User: The target is an IS200-like transposase protein from Planctomycetota, and the binder is a nanobody.

Target sequence: MPRSARASAGGYCYHVMNRGNARAEVFHKPADFEAFLAIAAEAMVRVPMRVLAYCLLPNHFHLVLWPREDGDLSRWMHWLMTSHVRRYLRHYHSSGHVWQGRFKAFPIQEDEHLLRVIRYVERNALRAGLAERAEAWPWSSLRTFADGPALDPGPAPRGADWLAFVNAPMTDAELAAIRLSVKRDRPYGADAWTRDTARLLGLEYSLQPRGRPRRVRVEDAVGEDDTTQTT

Starting nanobody: QVQLVESGGGMVQPGGSLRLSCAASGFSVFLYFMSWVRRAPGKGPEWVSTIEPVDSKTSYAESVEGRFTISRDNAKNTLYLQMNSLKPEDTALYYCAKRNGWFNERLSDYWGQGTQVTVSS

Predicted starting complex, target first:
């Protein structure tokens, strides 16, 4: 079947993130986090979406999403981000850009790779030094929020000791692989699946530097985007 | 950028009280681990107290427990240390510290310039 280009194709799981303009905080108080989650739940009424995981941090967010139809990711994210920006600008009596740009997303292979990404997302506050246990951070999918999006279990079952797995440190290699995907919108999976998916979705640019040396900037690295207060 | 400015130090007699303030900018004090650390003359840094993000759970060094109280005012974005029953041993330069993230797992906390507390008769 023909597919629309890019990471808007339905049927894939996606990691999605965005970051505050100039690395600024976008969530300043509990009500800000709660409003974002409520808007995400309302977006599900307007556009079908399965939410597998999330973590909201003071200056960015991570979502794991599973759209059904082509274009649902883009429509759901557009509604969410537009509604959030309207609320933010009205609430804080401000103007200009809240978010650095359009959201970043990468597709995920629906096996243990998906579980690694969900773990990465749910431990983000722990990794950022905002909590000493992942579940102590109130605004992640490890915690229940009554007005937030209902969670879908996803196509890959979580293990029985999920909380212990989330709280265990990731290896440097695991982290580097996910960070590469966040930075480049590179599909995250086994090598063959990654190449095939990049080809199918028009993401071949994400597999290699195209004749240009890449310099890694602080703001481009995944770990440096994870809510840490850097100078 | 992150800035921390401590104030409220001064000279006080043993048994007296002081309230230190740490005005923060560039981040919301409610959302981070915030600490007071002190450096007595000729000594290295000594942890005094910490307040946890969101929950506001507090912890204290044994030497100050029961005498000092850490708190914050989120509307003013300010951290406080109420120091009661002061002793000459509490004489130190007091710093406010914000926990930094784990990036490379070696990032240092942010510190202010410090405010001097001197307890003498």
């Amino acid at each position: 079947m023909p597919r629309s280009a890019r990471a808007s194709a339905g049927g894939y799981c996606y990691h999605v993130m965005n970051r505050g303009n100039a690395r600024a905080e976008v969530f300043h108080k509990p009500a800000d986090f709660e409003a974002f989650l409520a808007i995400a739940a309302e977006a599900m009424v307007r556009v079908p979406m399965r939410v597998l995981a999330y973590c909201l941090l003071p200056n960015h967010f991570h979502l794991v999403l599973w759209p059904r139809e082509d274009g649902d990711l883009s429509r759901w994210m557009h509604w969410l981000m537009t509604s959030h920006v309207r609320r933010y600008l009205r609430h804080y009596h401000s103007s200009g850009h809240v978010w650095q740009g359009r959201f970043k997303a990468f597709p995920i292979q629906e096996d243990e790779h998906l579980l690694r990404v969900i773990r990465y997302v749910e431990r983000n506050a722990l990794r950022a030094g905002l909590a000493e246990r992942a579940e102590a951070w109130p605004w992640s999918s490890l915690r229940t929020f009554a007005d937030g999006p209902a969670l879908d279990p996803g196509p890959a079952p979580r293990g029985a000791d999920w909380l212990a797995f989330v709280n265990a440190p990731m290896t440097d290699a695991e982290l580097a692989a996910i960070r590469l995907s966040v930075k480049r919108d590179r599909p995250y999976g086994a090598d063959a699946w990654t190449r095939d998916t990049a080809r199918l979705l028009g993401l071949e640019y994400s597999l290699q530097p195209r004749g240009r040396p890449r310099r890694v900037r602080v703001e481009d690295a995944v770990g440096e985007d994870d809510t840490t207060q850097t100078t | 950028q992150v800035q921390l400015v401590e104030s409220g130090g001064g000279m006080v007699q043993p048994g007296g009280s002081l309230r230190l303030s740490c005005a923060a900018s560039g981040f919301s004090v409610f959302l981070y681990f915030m600490s007071w650390v002190r450096r007595a003359p000729g000594k290295g840094p000594e942890w005094v107290s910490t307040i946890e993000p969101v929950d506001s759970k507090t912890s204290y060094a044994e030497s100050v427990e029961g005498r000092f109280t850490i708190s914050r005012d989120n509307a003013k974005n300010t951290l406080y240390l109420q120091m009661n029953s002061l002793k000459p041993e509490d004489t130190a330069l007091y710093y406010c510290a914000k926990r930094n993230g784990w990036f490379n797992e070696r990032l240092s906390d942010y510190w202010g310039q410090g405010t001097q507390v001197t307890v003498s008769s």

Where does it sit?

Reply: All structures and effects described here are unverified predictions from a model, not measurements. The nanobody's CDR1 loop lies against target E25, H28, P30, F33 and P58. CDR2 meets target P138 and W139, while CDR3 reaches R127, E132, L175 and R179.

User: What does the binder edit K98A do? The lysine, at the base of CDR3, only grazes target Q229.

Reply: Predicted affinity falls sharply, and the variant has no reliable pose. So faint a contact doesn't explain that; the lysine may support the loop's shape.

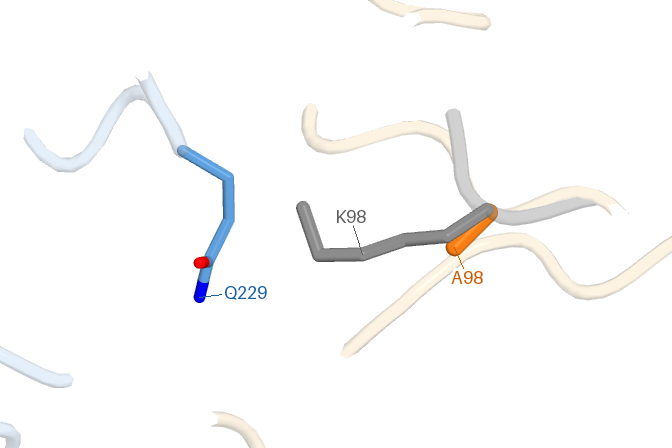
K98A near target Q229, with the old side chain gray, the new one orange and target residues blue. Here and below, any dashes link polar atoms that lie close in one sampled model; a bond that most other predictions lack is treated as absent in the text.

User: What about F27H, P53L, R99H and G101W together? Binder R99 forms a salt bridge with target E132; the others only brush the target.

Reply: This variant greatly underperforms the start in silico and cannot be placed with confidence. Losing the bridge could contribute, but the four edits can't be separated.

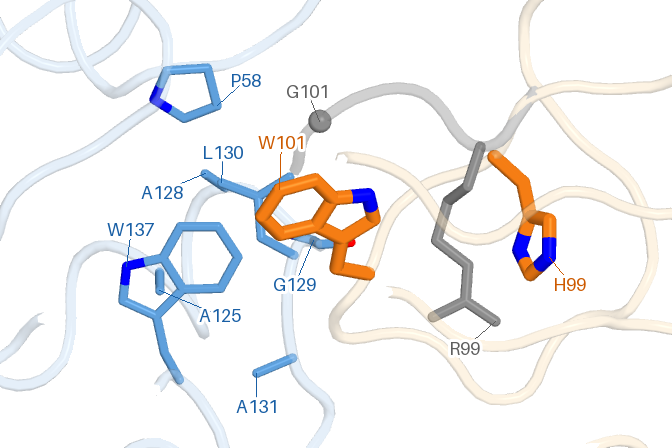
G101W and R99H, with target P58, A128, G129, L130 and W137.

User: And F30M in CDR1? The phenylalanine rests on target P30.

Reply: It is predicted to improve binding and becomes the running best. The pose shifts, and methionine touches both target K29 and P30, perhaps because a flexible chain follows this surface better than a rigid ring.

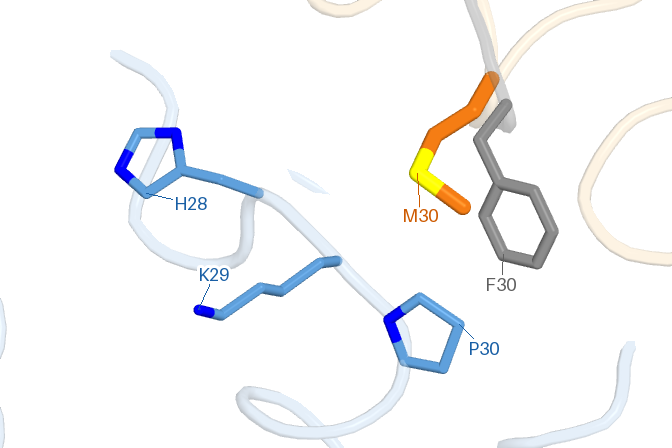
F30M beside target H28, K29 and P30.

User: With M30 kept, how does N104R fare? This CDR3 asparagine skims the target's tail, including R217, D220 and D225.

Reply: It is predicted to be strongly deleterious, leaving no dependable pose. Arginine might seem suited to that mostly acidic stretch, and the contacts don't explain the loss.

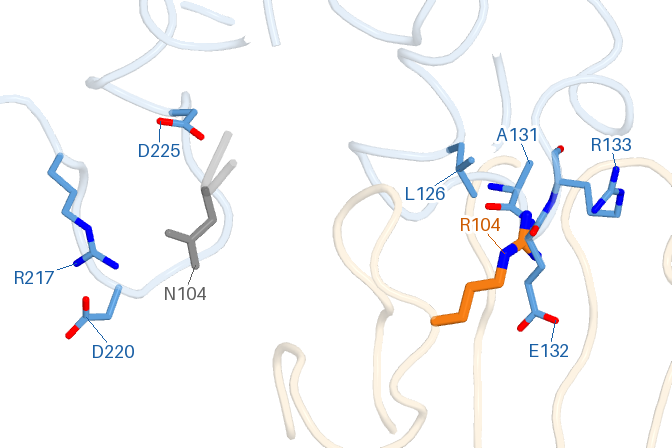
N104R, with target E132, R133, R217, D220 and D225.

User: What about its neighbor, F103E? The ring has only glancing contact with target V222 and T231.

Reply: Predicted affinity rises, so E103 joins M30 in the running best. In a shifted pose, glutamate hydrogen-bonds to target Y120. Trading a little-used hydrophobic ring for a polar partner plausibly helps.

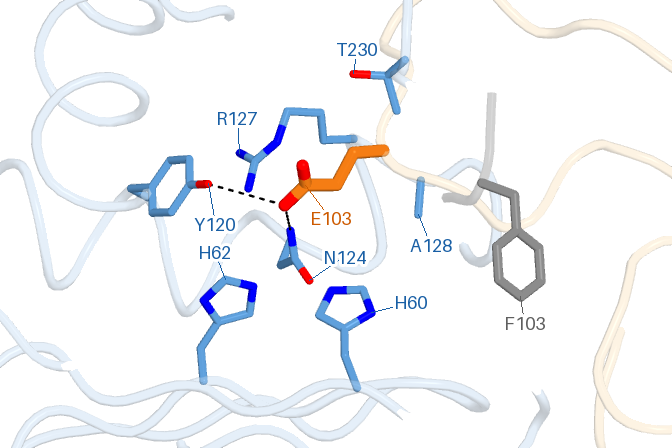
F103E among target H60, H62, Y120 and R127.

User: Suppose Y32W, F33M, V54E and G101D come together. Binder Y32 hydrogen-bonds to target E25 and lies against P58 and L130. Binder F33 covers target L130 to E132, V54 meets target W139, and G101 grazes target A128 and L130.

Reply: Predicted affinity drops steeply, and no credible pose emerges. Tryptophan lacks tyrosine's hydroxyl, and glutamate brings charge to a hydrophobic contact. Either could hurt, though neither is isolated.

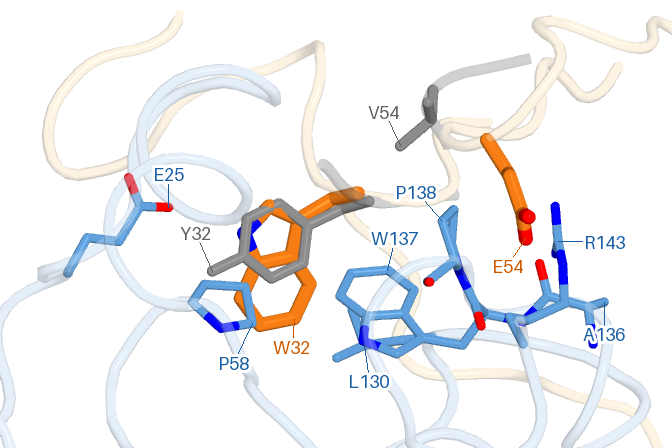
Y32W and V54E, with target E25, P58, L130 and P138.

User: And S28R, L31R, N104Y and L107I? Binder S28 hydrogen-bonds to target E25 and the H28 backbone, and L31 nestles among target H28, F33 and P58. The other two make no lasting contact.

Reply: The set is predicted to impair binding severely, with no trustworthy pose. Arginine in leucine's largely nonpolar niche is one possible cause.

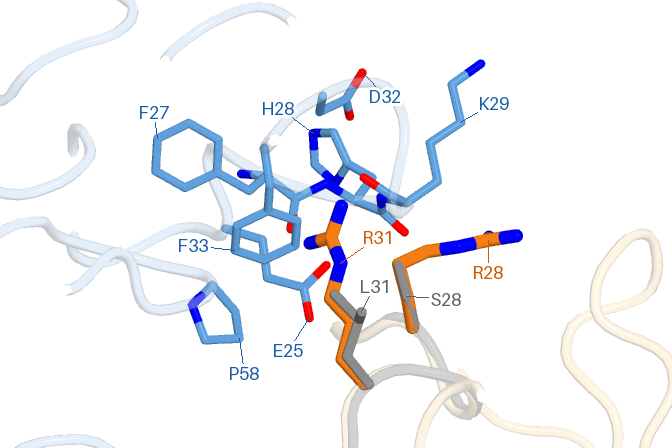
L31R and S28R, with target E25, H28, F33 and P58.

User: What of S28T alone? Besides its hydrogen bonds, the serine leans on target H28.

Reply: It underperforms the running best in silico. Threonine keeps the hydrogen bonds, but the pose shifts, packing against target H28 disappears, and binder M30 loses target K29. The branched side chain may seat the loop less snugly.

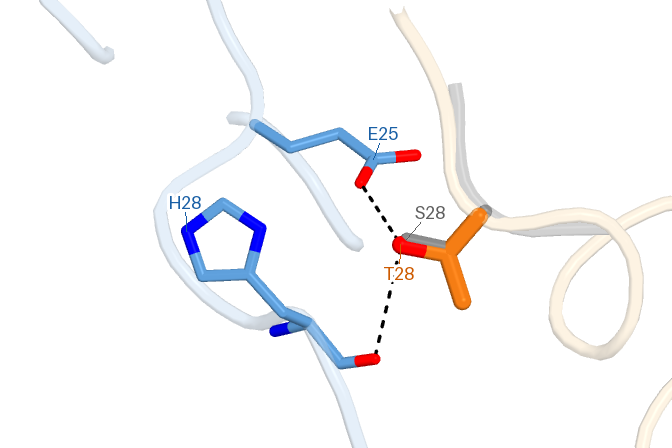
S28T beside target E25 and H28.

User: How about N100Q? The asparagine lightly touches target A128 and G129.

Reply: It is predicted to be neutral, and the running best stays. Glutamine still brushes target A128. The pose shifts and binder R99 loses its bridge to target E132, suggesting that this bridge isn't indispensable.

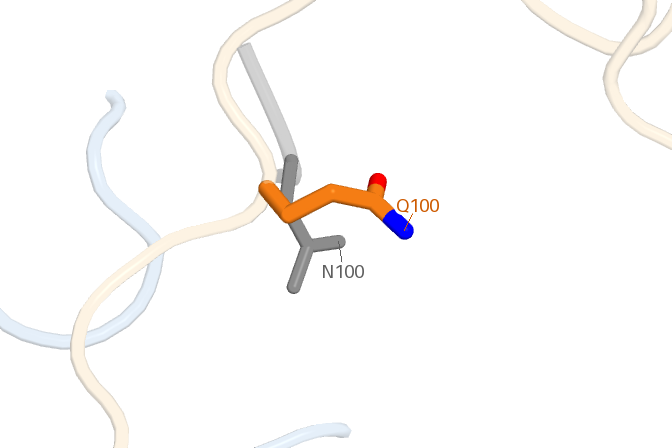
N100Q, with no target residue near enough to draw.

User: And W102D? In the running best, this tryptophan lies against target R23 and N59.

Reply: The edit is predicted to be beneficial and is carried forward. Aspartate forms a salt bridge with target R23, and binder F33 gains contact with target G129. Charge pairing may suit that arginine better than aromatic packing does.

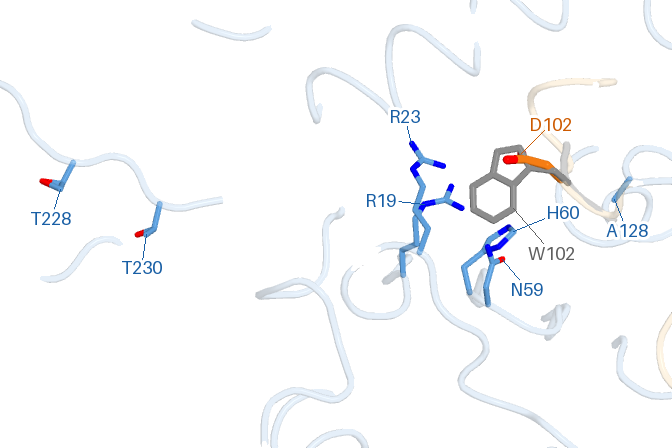
W102D near target R19, R23, N59 and H60.

User: What does G101Y do? The glycine hardly reaches target A128 and L130.

Reply: Predicted affinity falls. Tyrosine settles on target A128 and G129, but the pose shifts: binder E103 loses the hydrogen bonds it now makes to target H60 and H62, and binder E52 approaches the like-charged target E132. Those costs seem to outweigh the added packing.

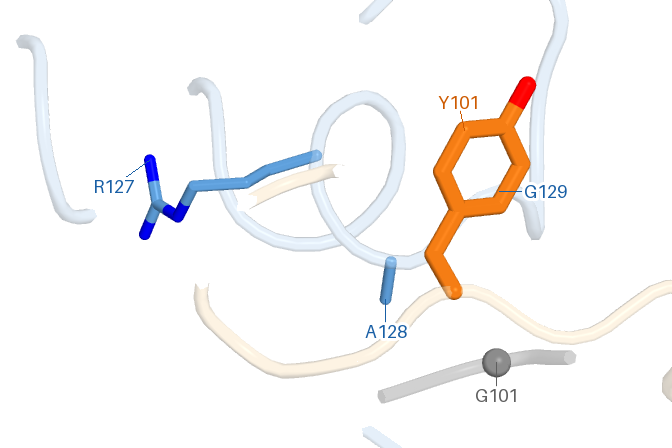
G101Y beside target R127, A128 and G129.

User: What about P53W in CDR2? The proline just skims target L130.

Reply: This variant underperforms by a wide margin in silico. Tryptophan contacts target W137, P138 and W139, but binder V54, S28 and F33 lose their packing against target W139, H28 and G129, respectively. The large ring probably displaces useful contacts.

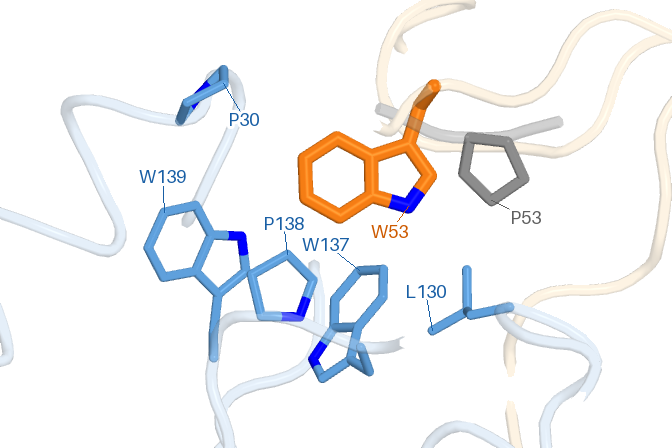
P53W with target L130, W137, P138 and W139.

User: And R99L? The arginine lies on target G129 and pairs with E132.

Reply: It is predicted to impair binding greatly, and no pose is convincing. Leucine cannot form the salt bridge, but since N100Q loses that without a predicted penalty, arginine's reach or its influence on the loop may matter too.

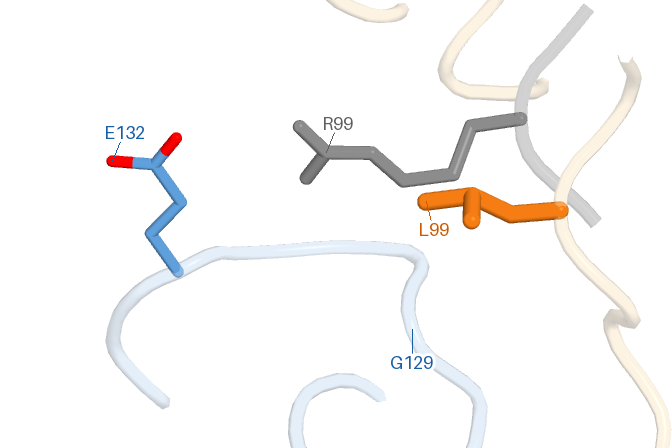
R99L near target G129 and E132.

User: How does P53I fare, replacing that same proline at the edge of target L130?

Reply: Predicted affinity falls sharply, with no reliable placement. As tryptophan also fares poorly, proline's compact, constrained ring may be what shapes CDR2 for this surface.

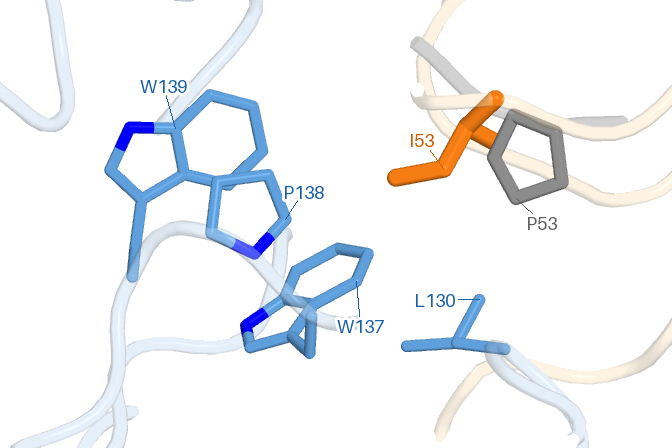
P53I with target L130, W137, P138 and W139.

User: Consider S28H, N100I, R106Q and L107I. Binder S28 engages target E25 and H28, N100 grazes target A128, and the other two have no persistent contact.

Reply: This variant outperforms the running best in silico and replaces it. The new histidine keeps the hydrogen bonds to target E25 and the packing against target H28, though not the bond to its backbone. Both isoleucines only brush the target, and Q106 stays clear. The pose shifts: binder E103 leaves target H60 and, with N104, engages target R179, while binder E52 nears target E132. The R179 contacts may help, but no single edit can take the credit.

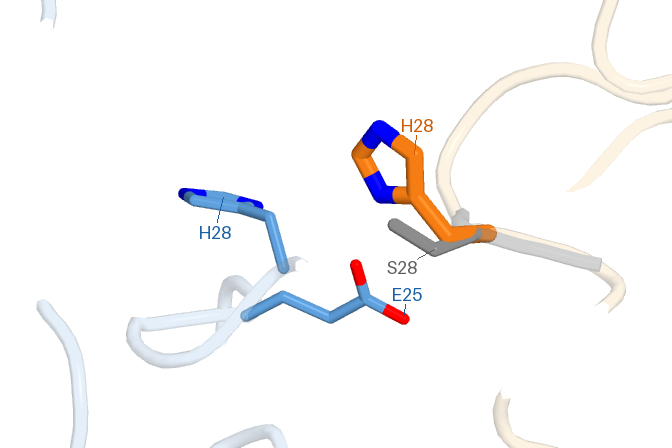
Binder S28H beside target E25 and H28.

User: What about P53L, R99T, I100W and E105P? Binder R99 bridges to target E132, and E105 pairs with target R123 and R127 while touching L175. Binder P53 and I100 make only faint contact.

Reply: The combination is predicted to be highly deleterious, and the pose becomes uncertain. It removes two charged partners and alters loop prolines, so both charge pairing and backbone shape may suffer.

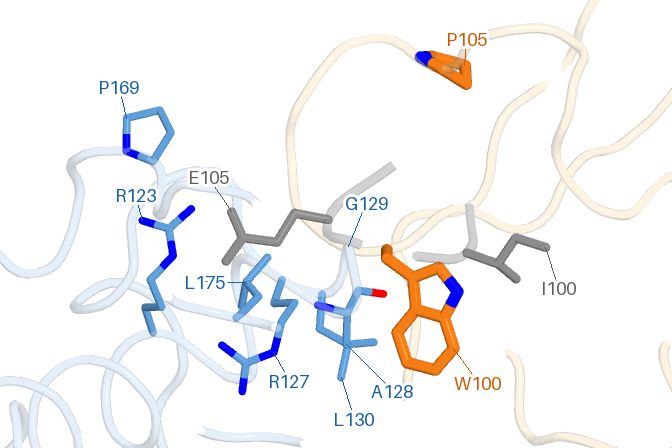
I100W and E105P, with target R123, R127, A128 and L175.

User: Which design comes out best overall?

Reply: The one carrying S28H, F30M, N100I, W102D, F103E, R106Q and L107I. It far outperforms the start in silico, and its interface is confidently modelled.

Its sequence: QVQLVESGGGMVQPGGSLRLSCAASGFHVMLYFMSWVRRAPGKGPEWVSTIEPVDSKTSYAESVEGRFTISRDNAKNTLYLQMNSLKPEDTALYYCAKRIGDENEQISDYWGQGTQVTVSS

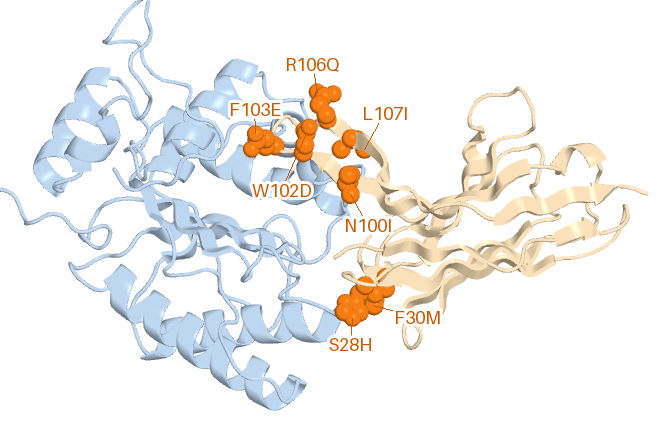
The final complex, with the target pale blue, the binder pale orange and side chains that differ from the start as orange spheres.

User: So what does this target want from a binder?

Reply: In CDR1, the predictions favor hydrogen bonds to target E25 from histidine or serine at 28 and tyrosine at 32. Hydrophobic side chains surround them: methionine at 30 on target P30, leucine at 31 against target H28, F33 and P58, and phenylalanine at 33 along target L130 to E132. In CDR2, they favor proline at 53 and valine at 54, the latter on target P138 and W139.

In CDR3, they favor arginine at 99 facing target E132, glycine at 101 bonding backbone to backbone with target A128, E103 and N104 at target R179, and glutamate at 105 pairing with target R123 and R127. Acids are preferred to aromatics at 102 and 103, although D102's bridge to target R23 is absent from the final interface.

The predictions argue against removing binder K98 or R99, and against threonine at 28, larger residues at 53 or 101, and arginine at 104. A residue that scarcely touches the target is not necessarily free to change.